Shaping an antibody against a Strongyloides cystatin

A protein surface that mixes greasy side chains with charged and polar ones poses a chemical problem: a binder must cover the former without stripping water from the latter and leaving them unpaired. Here that surface is formed by strands and loops of a cystatin domain-containing protein (proteinase inhibitor I25) from Strongyloides, and the binder is an antibody Fv. All structures and binding effects described here are computed predictions, not measurements.

Target sequence: MIGGWKPLDLNSKEVQNLGMKIVEKYNSESDEDVKFNKVSNALQQISSKTNYRLIIQTTLIEDNGKTGKIKYLDAGIFQQPGSNIEEIDIKVLKPFEL

Starting design: VH: QVQLQESGPGLVKPSETLSLTCTVSGGSDSNGRIFWGWIRQPPGKGLEWIGSIDEQGDTVYNPSLKSRVTISVDTSKNQFSLKMNSMTAADTAVYYCARATPFIAASNPNTLTIAIDYWGQGTLVTVSS VL: QSALTQPPSVSGAPGQRVAISCTGSSADIGGGDPVHWYQQLPRTAPKLLIYGNNERASGVPDRFSGSQSGTSASLVITGLQPEDEADYFCQSFLYDTYRTVFGTGTKVTVL

Predicted starting complex, target first:
Amino acid sequence: MIGGWKPLDLNSKEVQNLGMKIVEKYNSESDEDVKFNKVSNALQQISSKTNYRLIIQTTLIEDNGKTGKIKYLDAGIFQQPGSNIEEIDIKVLKPFEL
Amino acid sequence: QVQLQESGPGLVKPSETLSLTCTVSGGSDSNGRIFWGWIRQPPGKGLEWIGSIDEQGDTVYNPSLKSRVTISVDTSKNQFSLKMNSMTAADTAVYYCARATPFIAASNPNTLTIAIDYWGQGTLVTVSS
Amino acid sequence: QSALTQPPSVSGAPGQRVAISCTGSSADIGGGDPVHWYQQLPRTAPKLLIYGNNERASGVPDRFSGSQSGTSASLVITGLQPEDEADYFCQSFLYDTYRTVFGTGTKVTVL
Repeated sequence: MIGGWKPLDLNSKEVQNLGMKIVEKYNSESDEDVKFNKVSNALQQISSKTNYRLIIQTTLIEDNGKTGKIKYLDAGIFQQPGSNIEEIDIKVLKPFEL
Repeated sequence: QVQLQESGPGLVKPSETLSLTCTVSGGSDSNGRIFWGWIRQPPGKGLEWIGSIDEQGDTVYNPSLKSRVTISVDTSKNQFSLKMNSMTAADTAVYYCARATPFIAASNPNTLTIAIDYWGQGTLVTVSS
Repeated sequence: QSALTQPPSVSGAPGQRVAISCTGSSADIGGGDPVHWYQQLPRTAPKLLIYGNNERASGVPDRFSGSQSGTSASLVITGLQPEDEADYFCQSFLYDTYRTVFGTGTKVTVL
């Protein structure tokens, strides 16, 4: 057992807000512009601190404004107790490769 | 509710190519990425994954079969297909099409995983002269 | 090629407990890849039973449970019933290569 991780309600405001925040951060830090579609998975770790893991479906917005392919973001969110500091690590899930 | 149905010939001659089609019906109930797969089971034996394809057309194959397998998708017909070249008697099996849904398991959130949530009925393919 | 190892068969009387092991390696189960379980009733397609190591699929009775520890996973059936006589397969997904691997299969016999 990996104690403390539980699924979150994907339709909740909390999960939707986290998903949109992750997309904002991704767009600010990368050379891509993606549109938030939905949260596909959301987990919360219950401990003395709060950790989240989200998988987010997005659509790439190409330079001409045209919608591109679906991209999935895999984000870890760490929130330190008693602090406004939040760490967000984002990676893009690759398509099938060998 | 999603339904999968295999179609194709039940008998293939040695050295010839197997061609199977899976028709998907019942609409999508998935929030996320979907992988379509082919799995086979020789009579009285275990399950062997052949390969998978996603909705973008990206494939991954079992390394032991990769040289003779092609999986493709036709979204306009809600179908995906399997071609397997150079069939031998050892390829006699029930062939299943399948839908697999990727997710993060609460028990181990560090990795993405896949479980098969829908299986076709299976179709027996016999390789015989 | 590589398969997860399961015992070929296990048996028990009605009401008893049986356990089925699914043994992999440090590169898959021991590296944290979750294990899923399928029940295959005679002459039918498999169906999902347990996913994510320990979560029951819809409609699966709570006498079925799963766990993972080290390089091994386990499916436990308590209160064994005649309708539980089937083949059981474990399955993992190798995240680094996107490959799906099945176990060798276990026949459960109800005595």

Numbering runs sequentially along each chain and follows no antibody scheme. Residues marked VH or VL belong to the binder, and unmarked ones to the target. Each candidate is made from, and compared with, the parent, meaning the best design so far.

What happens when VH V60W, Y61K and L112G are combined?

Result: Predicted binding is much weaker. In the parent, VH Val60 rests against Phe96, VH Leu112 grazes Leu93, and VH Tyr61 has no lasting contact. The candidate finds no reliable binding position. Tryptophan may crowd Phe96, but its effect is not isolated.

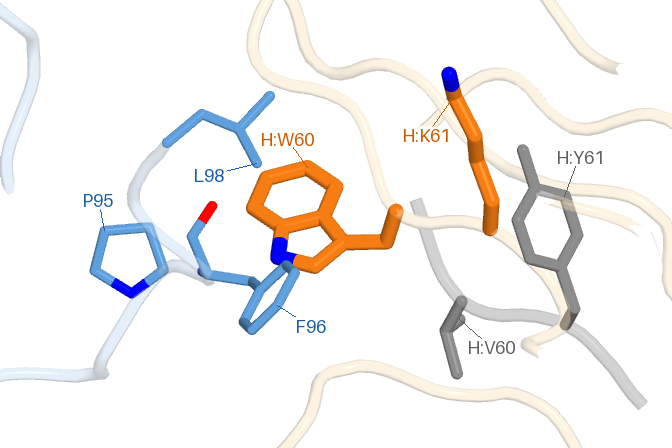
VH V60W and Y61K near Pro95, Phe96 and Leu98, with old side chains gray, new ones orange and target residues blue. Only one of the repeated predictions is pictured each time, with dashes for its possible hydrogen bonds; only those that persist from model to model count as bonds in the text.

How does VL I29V, in CDR-L1, fare?

Result: The modelled interface improves, and this candidate becomes the parent. Neither isoleucine nor the smaller valine steadily touches the target. Elsewhere, VH Ala106 now meets Trp5, so any benefit is presumably indirect.

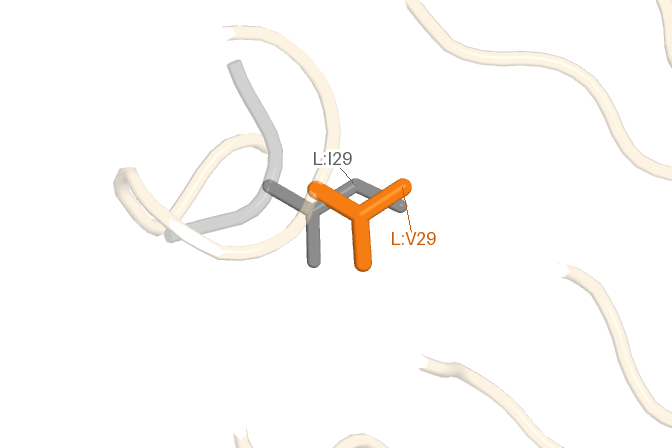
VL I29V, with no target residue near enough to draw.

What does VH A106Q do in CDR-H3?

Result: It is predicted to be damaging. The longer, polar glutamine lies against Pro7 instead of Trp5. New contacts elsewhere with Lys69 and Leu93 apparently fail to compensate.

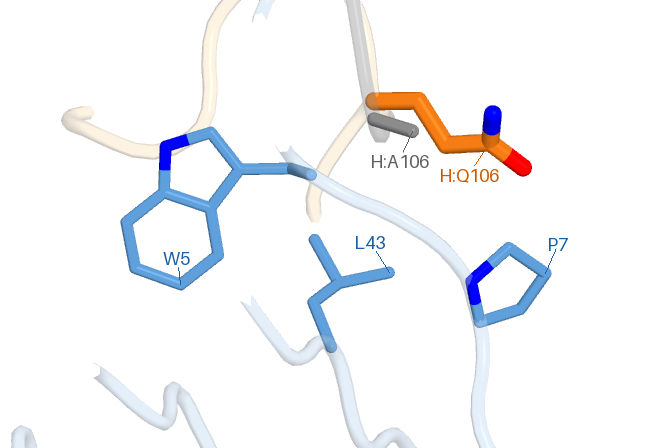
VH A106Q with Trp5, Pro7 and Leu43.

Does removing a methyl group through VL T97S matter?

Result: The substitution is predicted to be tolerated, without gain, and the parent stays. Threonine's glancing contact with Lys94 disappears, as does the packing of VL Tyr98 against that lysine, suggesting that neither contributes much here.

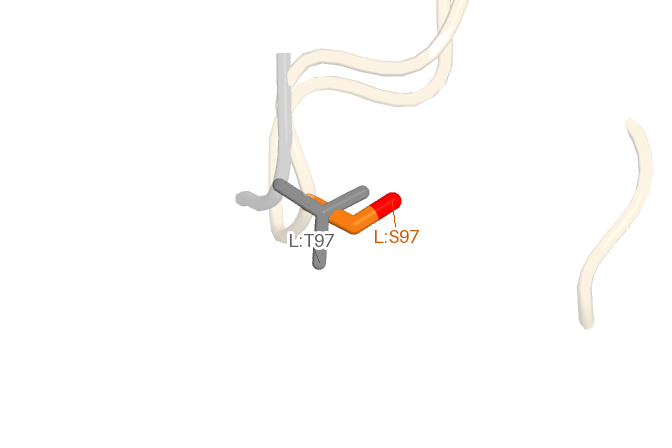
VL T97S, with no target residue within drawing range.

What follows from VH R33Y, S52F, T59K and F103L together?

Result: By the model, this candidate is less likely to bind. VH Tyr33 keeps Tyr72 and adds Pro95, VH residue 52 still meets Phe96, and the other substituted positions remain marginal. Despite extra packing nearby, VH Asn31 loses its backbone hydrogen bond to Lys38, a possible cause.

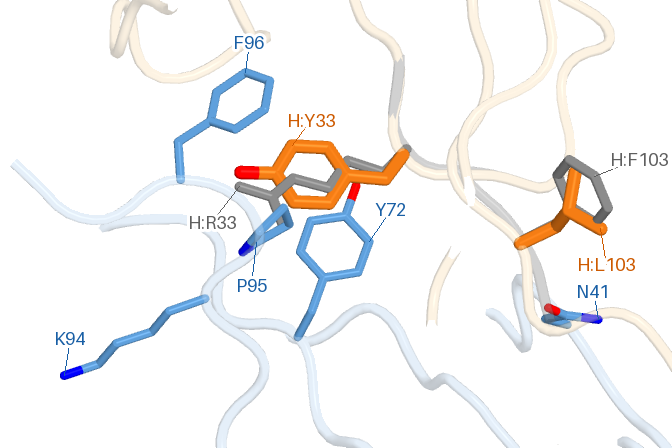
VH R33Y and F103L with Asn41, Tyr72 and Pro95.

How do VH G32E, D58Y and V60I fare alongside VL Y98N?

Result: Predicted binding is weaker, and no dependable arrangement emerges. In the parent, VH Gly32 skims the target, while VH Asp58, VH Val60 and VL Tyr98 all lean on Phe96. Remodelling that ring's surroundings all at once may spoil the fit.

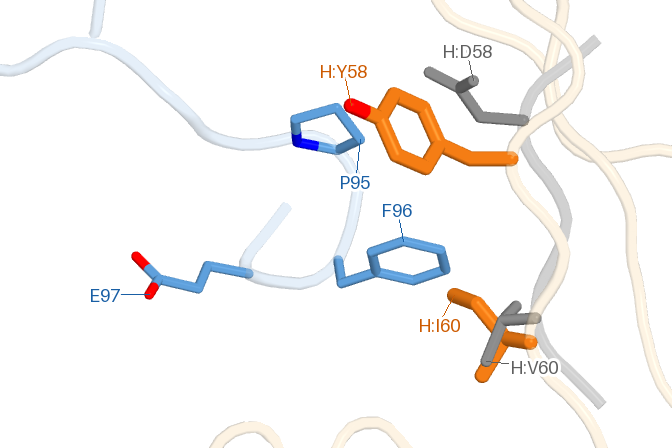
VH D58Y and V60I beside Pro95, Phe96 and Glu97.

What is the effect of VL Y98F alone?

Result: The modelled interface deteriorates. Phenylalanine still meets Phe96 but, lacking the hydroxyl, cannot hydrogen-bond to the Lys94 backbone. Packing against Lys94 also goes, as does a hydrogen bond from VH Glu55 to Tyr72. In this parent, nothing seems to replace them.

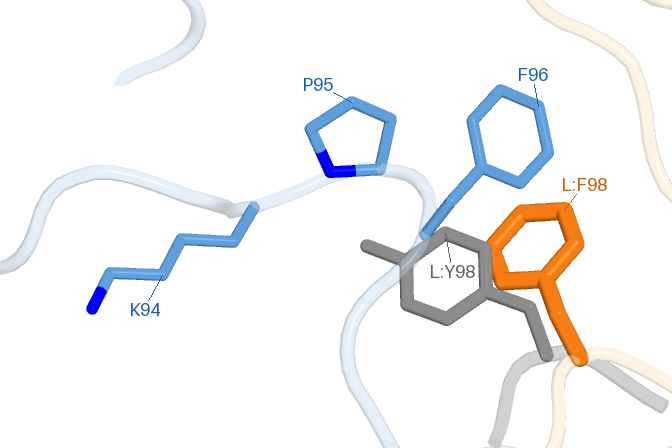
VL Y98F beside Lys94, Pro95 and Phe96.

How does the interface respond to VH N110S?

Result: Predicted binding is essentially unchanged, so the parent is retained. Both small polar side chains merely brush Arg53. A backbone hydrogen bond between VH Asn31 and Ser40 vanishes at no evident cost.

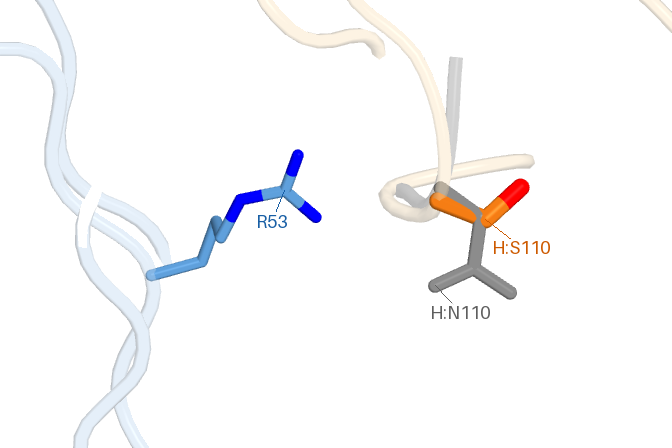
VH N110S next to Arg53.

What comes of shortening a CDR-H2 side chain with VH Q56S?

Result: The change is predicted to be damaging. Glutamine reaches Ile70, whereas serine, probably too short, holds no steady contact. VH Ser52 also loses Phe96, and VH Asn31 its backbone bond to Ser40.

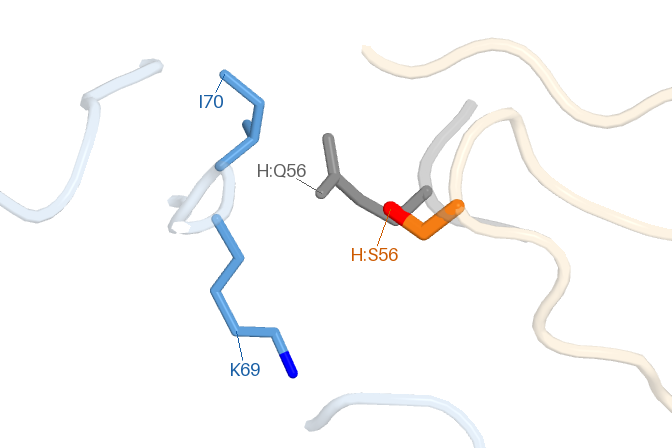
VH Q56S with Lys69 and Ile70.

What if VH Q56D, I104L and I114V accompany VL Y98F?

Result: Predicted binding is stronger, and all four substitutions enter the parent. VH Leu104 keeps the backbone hydrogen bond to Asn41 and the packing against Arg53 and Ile55, but leans on Asn41 in place of Leu43, which VH Pro109 picks up. VH Asp56 leaves Ile70 and just reaches the oppositely charged Lys69. VH residue 114 stays out of steady contact.

VL Phe98 again gives up Lys94, but now spreads over Pro95, Phe96 and Leu98, while VH Arg33 hydrogen-bonds to the Lys94 backbone. This may offset a substitution that was unfavorable alone, even though VH Asn31 loses its backbone bonds. No single change can claim the gain.

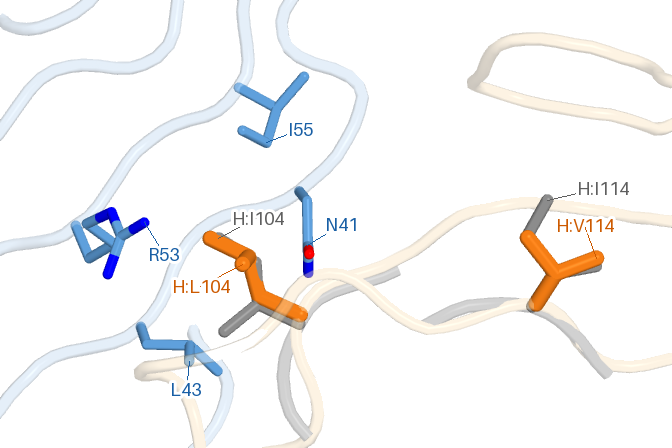
VH I104L and I114V with Asn41, Leu43, Arg53 and Ile55.

Where do VH S30D, D58N and L104I lead?

Result: The modelled interface deteriorates, and the antibody sits differently. VH residue 30 loses its backbone bond to Lys38. VH Asn58 removes a negative charge near Glu97 but also leaves Phe96, and VH Ile104 lands on Tyr72 and Leu93, away from Asn41. Which substitution drives the move is unclear.

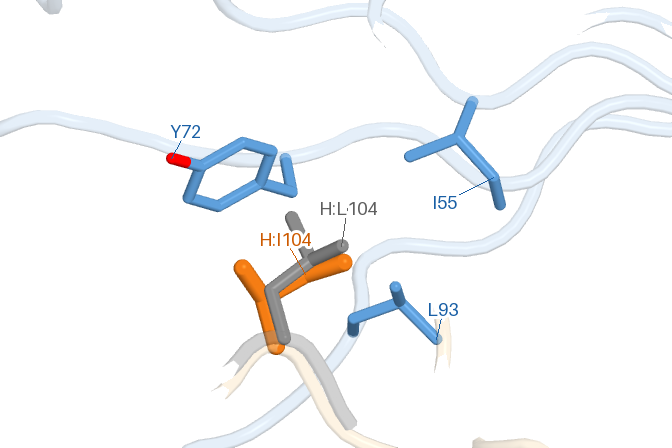
VH L104I with Ile55, Tyr72 and Leu93, the old binder overlaid on the new pose.

How does VH T59L combine with VL E55R and F98L?

Result: The model finds binding far less likely and cannot settle on a placement. VH Thr59 and VL Glu55 only skim the target in the parent, whereas VL Phe98 covers Pro95, Phe96 and Leu98. Loss of its broad ring is a plausible cause, though the charge reversal could contribute.

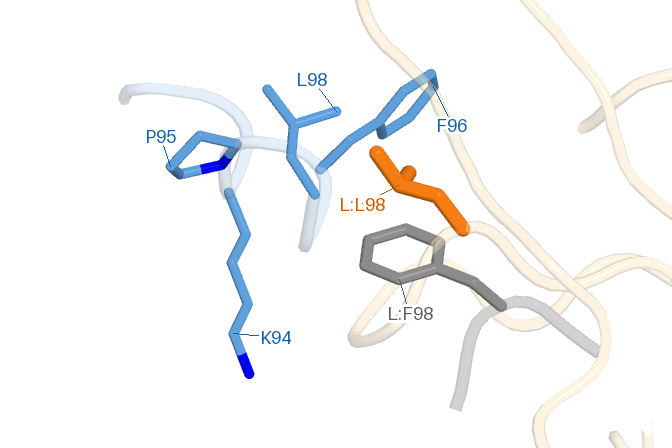
VL F98L with Lys94, Pro95, Phe96 and Leu98.

What do VH R33L, A106Q and T111Q produce?

Result: The set is predicted to be advantageous and is carried forward. VH Leu33 preserves the packing and backbone bond with Tyr72 but drops arginine's bond to Lys94. That lysine now forms salt bridges with VH Asp54 and VH Asp58, as CDR-H2 gives up contacts with Phe96. VH Gln106 trades Trp5 and Pro7 for Leu43, and VH Gln111 newly grazes Arg53 and Lys91. VH Leu104 adds Leu43 and Leu54, and VH Asp56 settles against Lys69. Since VH A106Q was unfavorable alone, either its setting matters or its companions outweigh it.

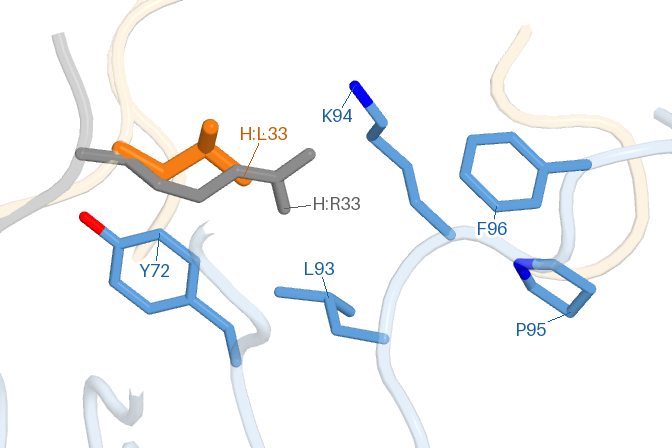
VH R33L with Tyr72, Leu93 and Lys94.

What is the outcome of VH S30D, D58N and A105S?

Result: Predicted binding weakens sharply, leaving no trustworthy pose. In the parent, VH Ser30 has no steady contact and VH Ala105 hardly reaches Leu43, but VH Asp58 pairs with Lys94. Neutralizing that aspartate is the likeliest explanation, although it is not tested alone.

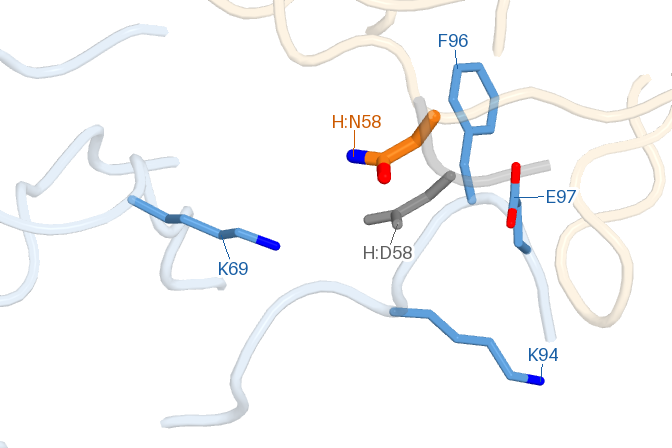
VH D58N among Lys69, Lys94, Phe96 and Glu97.

How does a candidate with VH D58N, L104P, A105S and N110S compare?

Result: The modelled interface deteriorates greatly, in a different orientation. VH Asn58 exchanges the salt bridge for contacts with Tyr72 and Phe96. VH Pro104, which has no backbone NH, meets Trp5 but loses the Asn41 bond, Leu54 and Ile55. VH Ser105 drifts from Leu43. New hydrogen bonds from VH Ser110 to Arg53 and Lys91 evidently do not repay these losses.

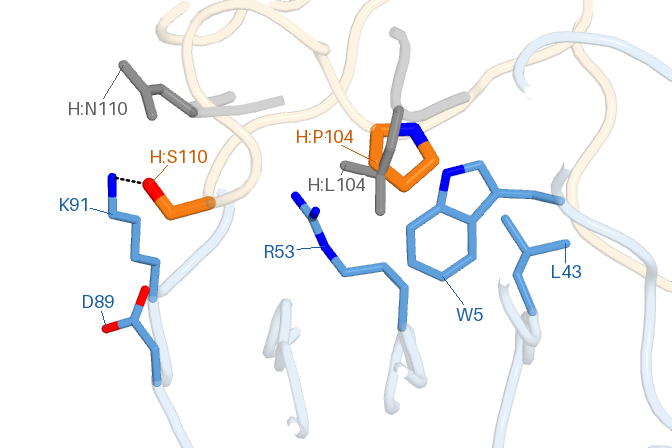
VH L104P and N110S with Trp5, Leu43, Arg53 and Lys91, the old binder overlaid on the new pose.

What happens with VH L33R, D58N, P102F and L104I?

Result: The combination is predicted to be severely damaging, and the binder shifts. VH Arg33 touches Tyr72 without the backbone bond, and VH Asn58 meets Phe96 instead of pairing with Lys94. VH Ile104 retains only Leu43 and Arg53, while VH Phe102 gains just a faint contact with Asn41. Lost charge pairing and thinner CDR-H3 packing probably both contribute.

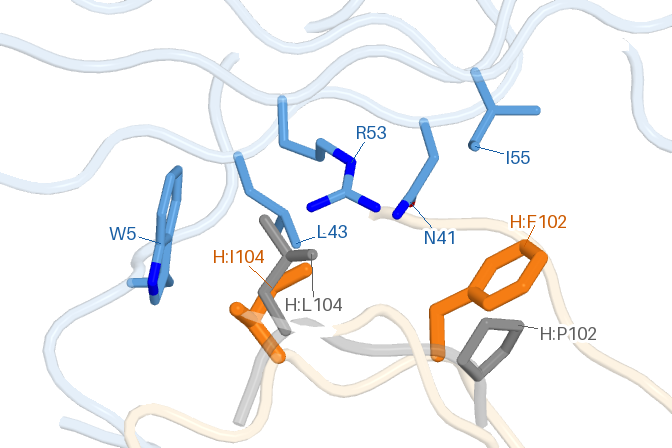
VH L104I and P102F with Asn41, Leu43, Arg53 and Ile55, the old binder overlaid on the new pose.

The best design overall carries VH R33L, Q56D, I104L, A106Q, T111Q and I114V with VL I29V and Y98F. Its predicted binding is much stronger than the starting design's, although confidence in the modelled interface is only moderate.

Final design: VH: QVQLQESGPGLVKPSETLSLTCTVSGGSDSNGLIFWGWIRQPPGKGLEWIGSIDEDGDTVYNPSLKSRVTISVDTSKNQFSLKMNSMTAADTAVYYCARATPFLAQSNPNQLTVAIDYWGQGTLVTVSS VL: QSALTQPPSVSGAPGQRVAISCTGSSADVGGGDPVHWYQQLPRTAPKLLIYGNNERASGVPDRFSGSQSGTSASLVITGLQPEDEADYFCQSFLYDTFRTVFGTGTKVTVL

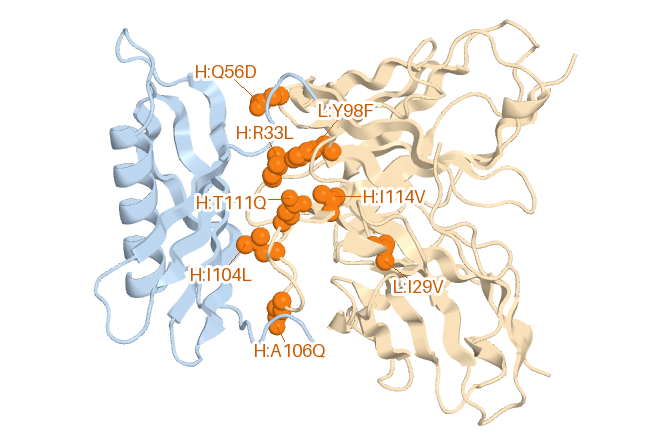
The whole final complex, with the target pale blue, the binder pale orange and side chains that differ from the start as orange spheres.

The predictions favor a binder that lays nonpolar CDR-H3 side chains across the target's strands. VH Leu104 spans Asn41, Leu43 and Arg53 through Ile55, VH Pro109 covers Trp5, Leu43 and Arg53, and VH Leu112 meets Ile55 and Leu93. From CDR-H1, VH Leu33 adds packing against Tyr72. Backbone hydrogen bonds tie VH positions 31, 33, 104 and 109 to Lys38, Tyr72, Asn41 and Arg53, respectively.

They also favor acidic CDR-H2 residues facing lysines, with VH Asp54 and VH Asp58 at Lys94 and VH Asp56 near Lys69, plus an aromatic ring at VL position 98. They argue against neutralizing VH Asp58, putting proline or isoleucine in place of VH Leu104, trimming VH residue 56 to serine, or removing the VL ring. Most of these preferences come from grouped substitutions, so each is an inference that may depend on its neighbors.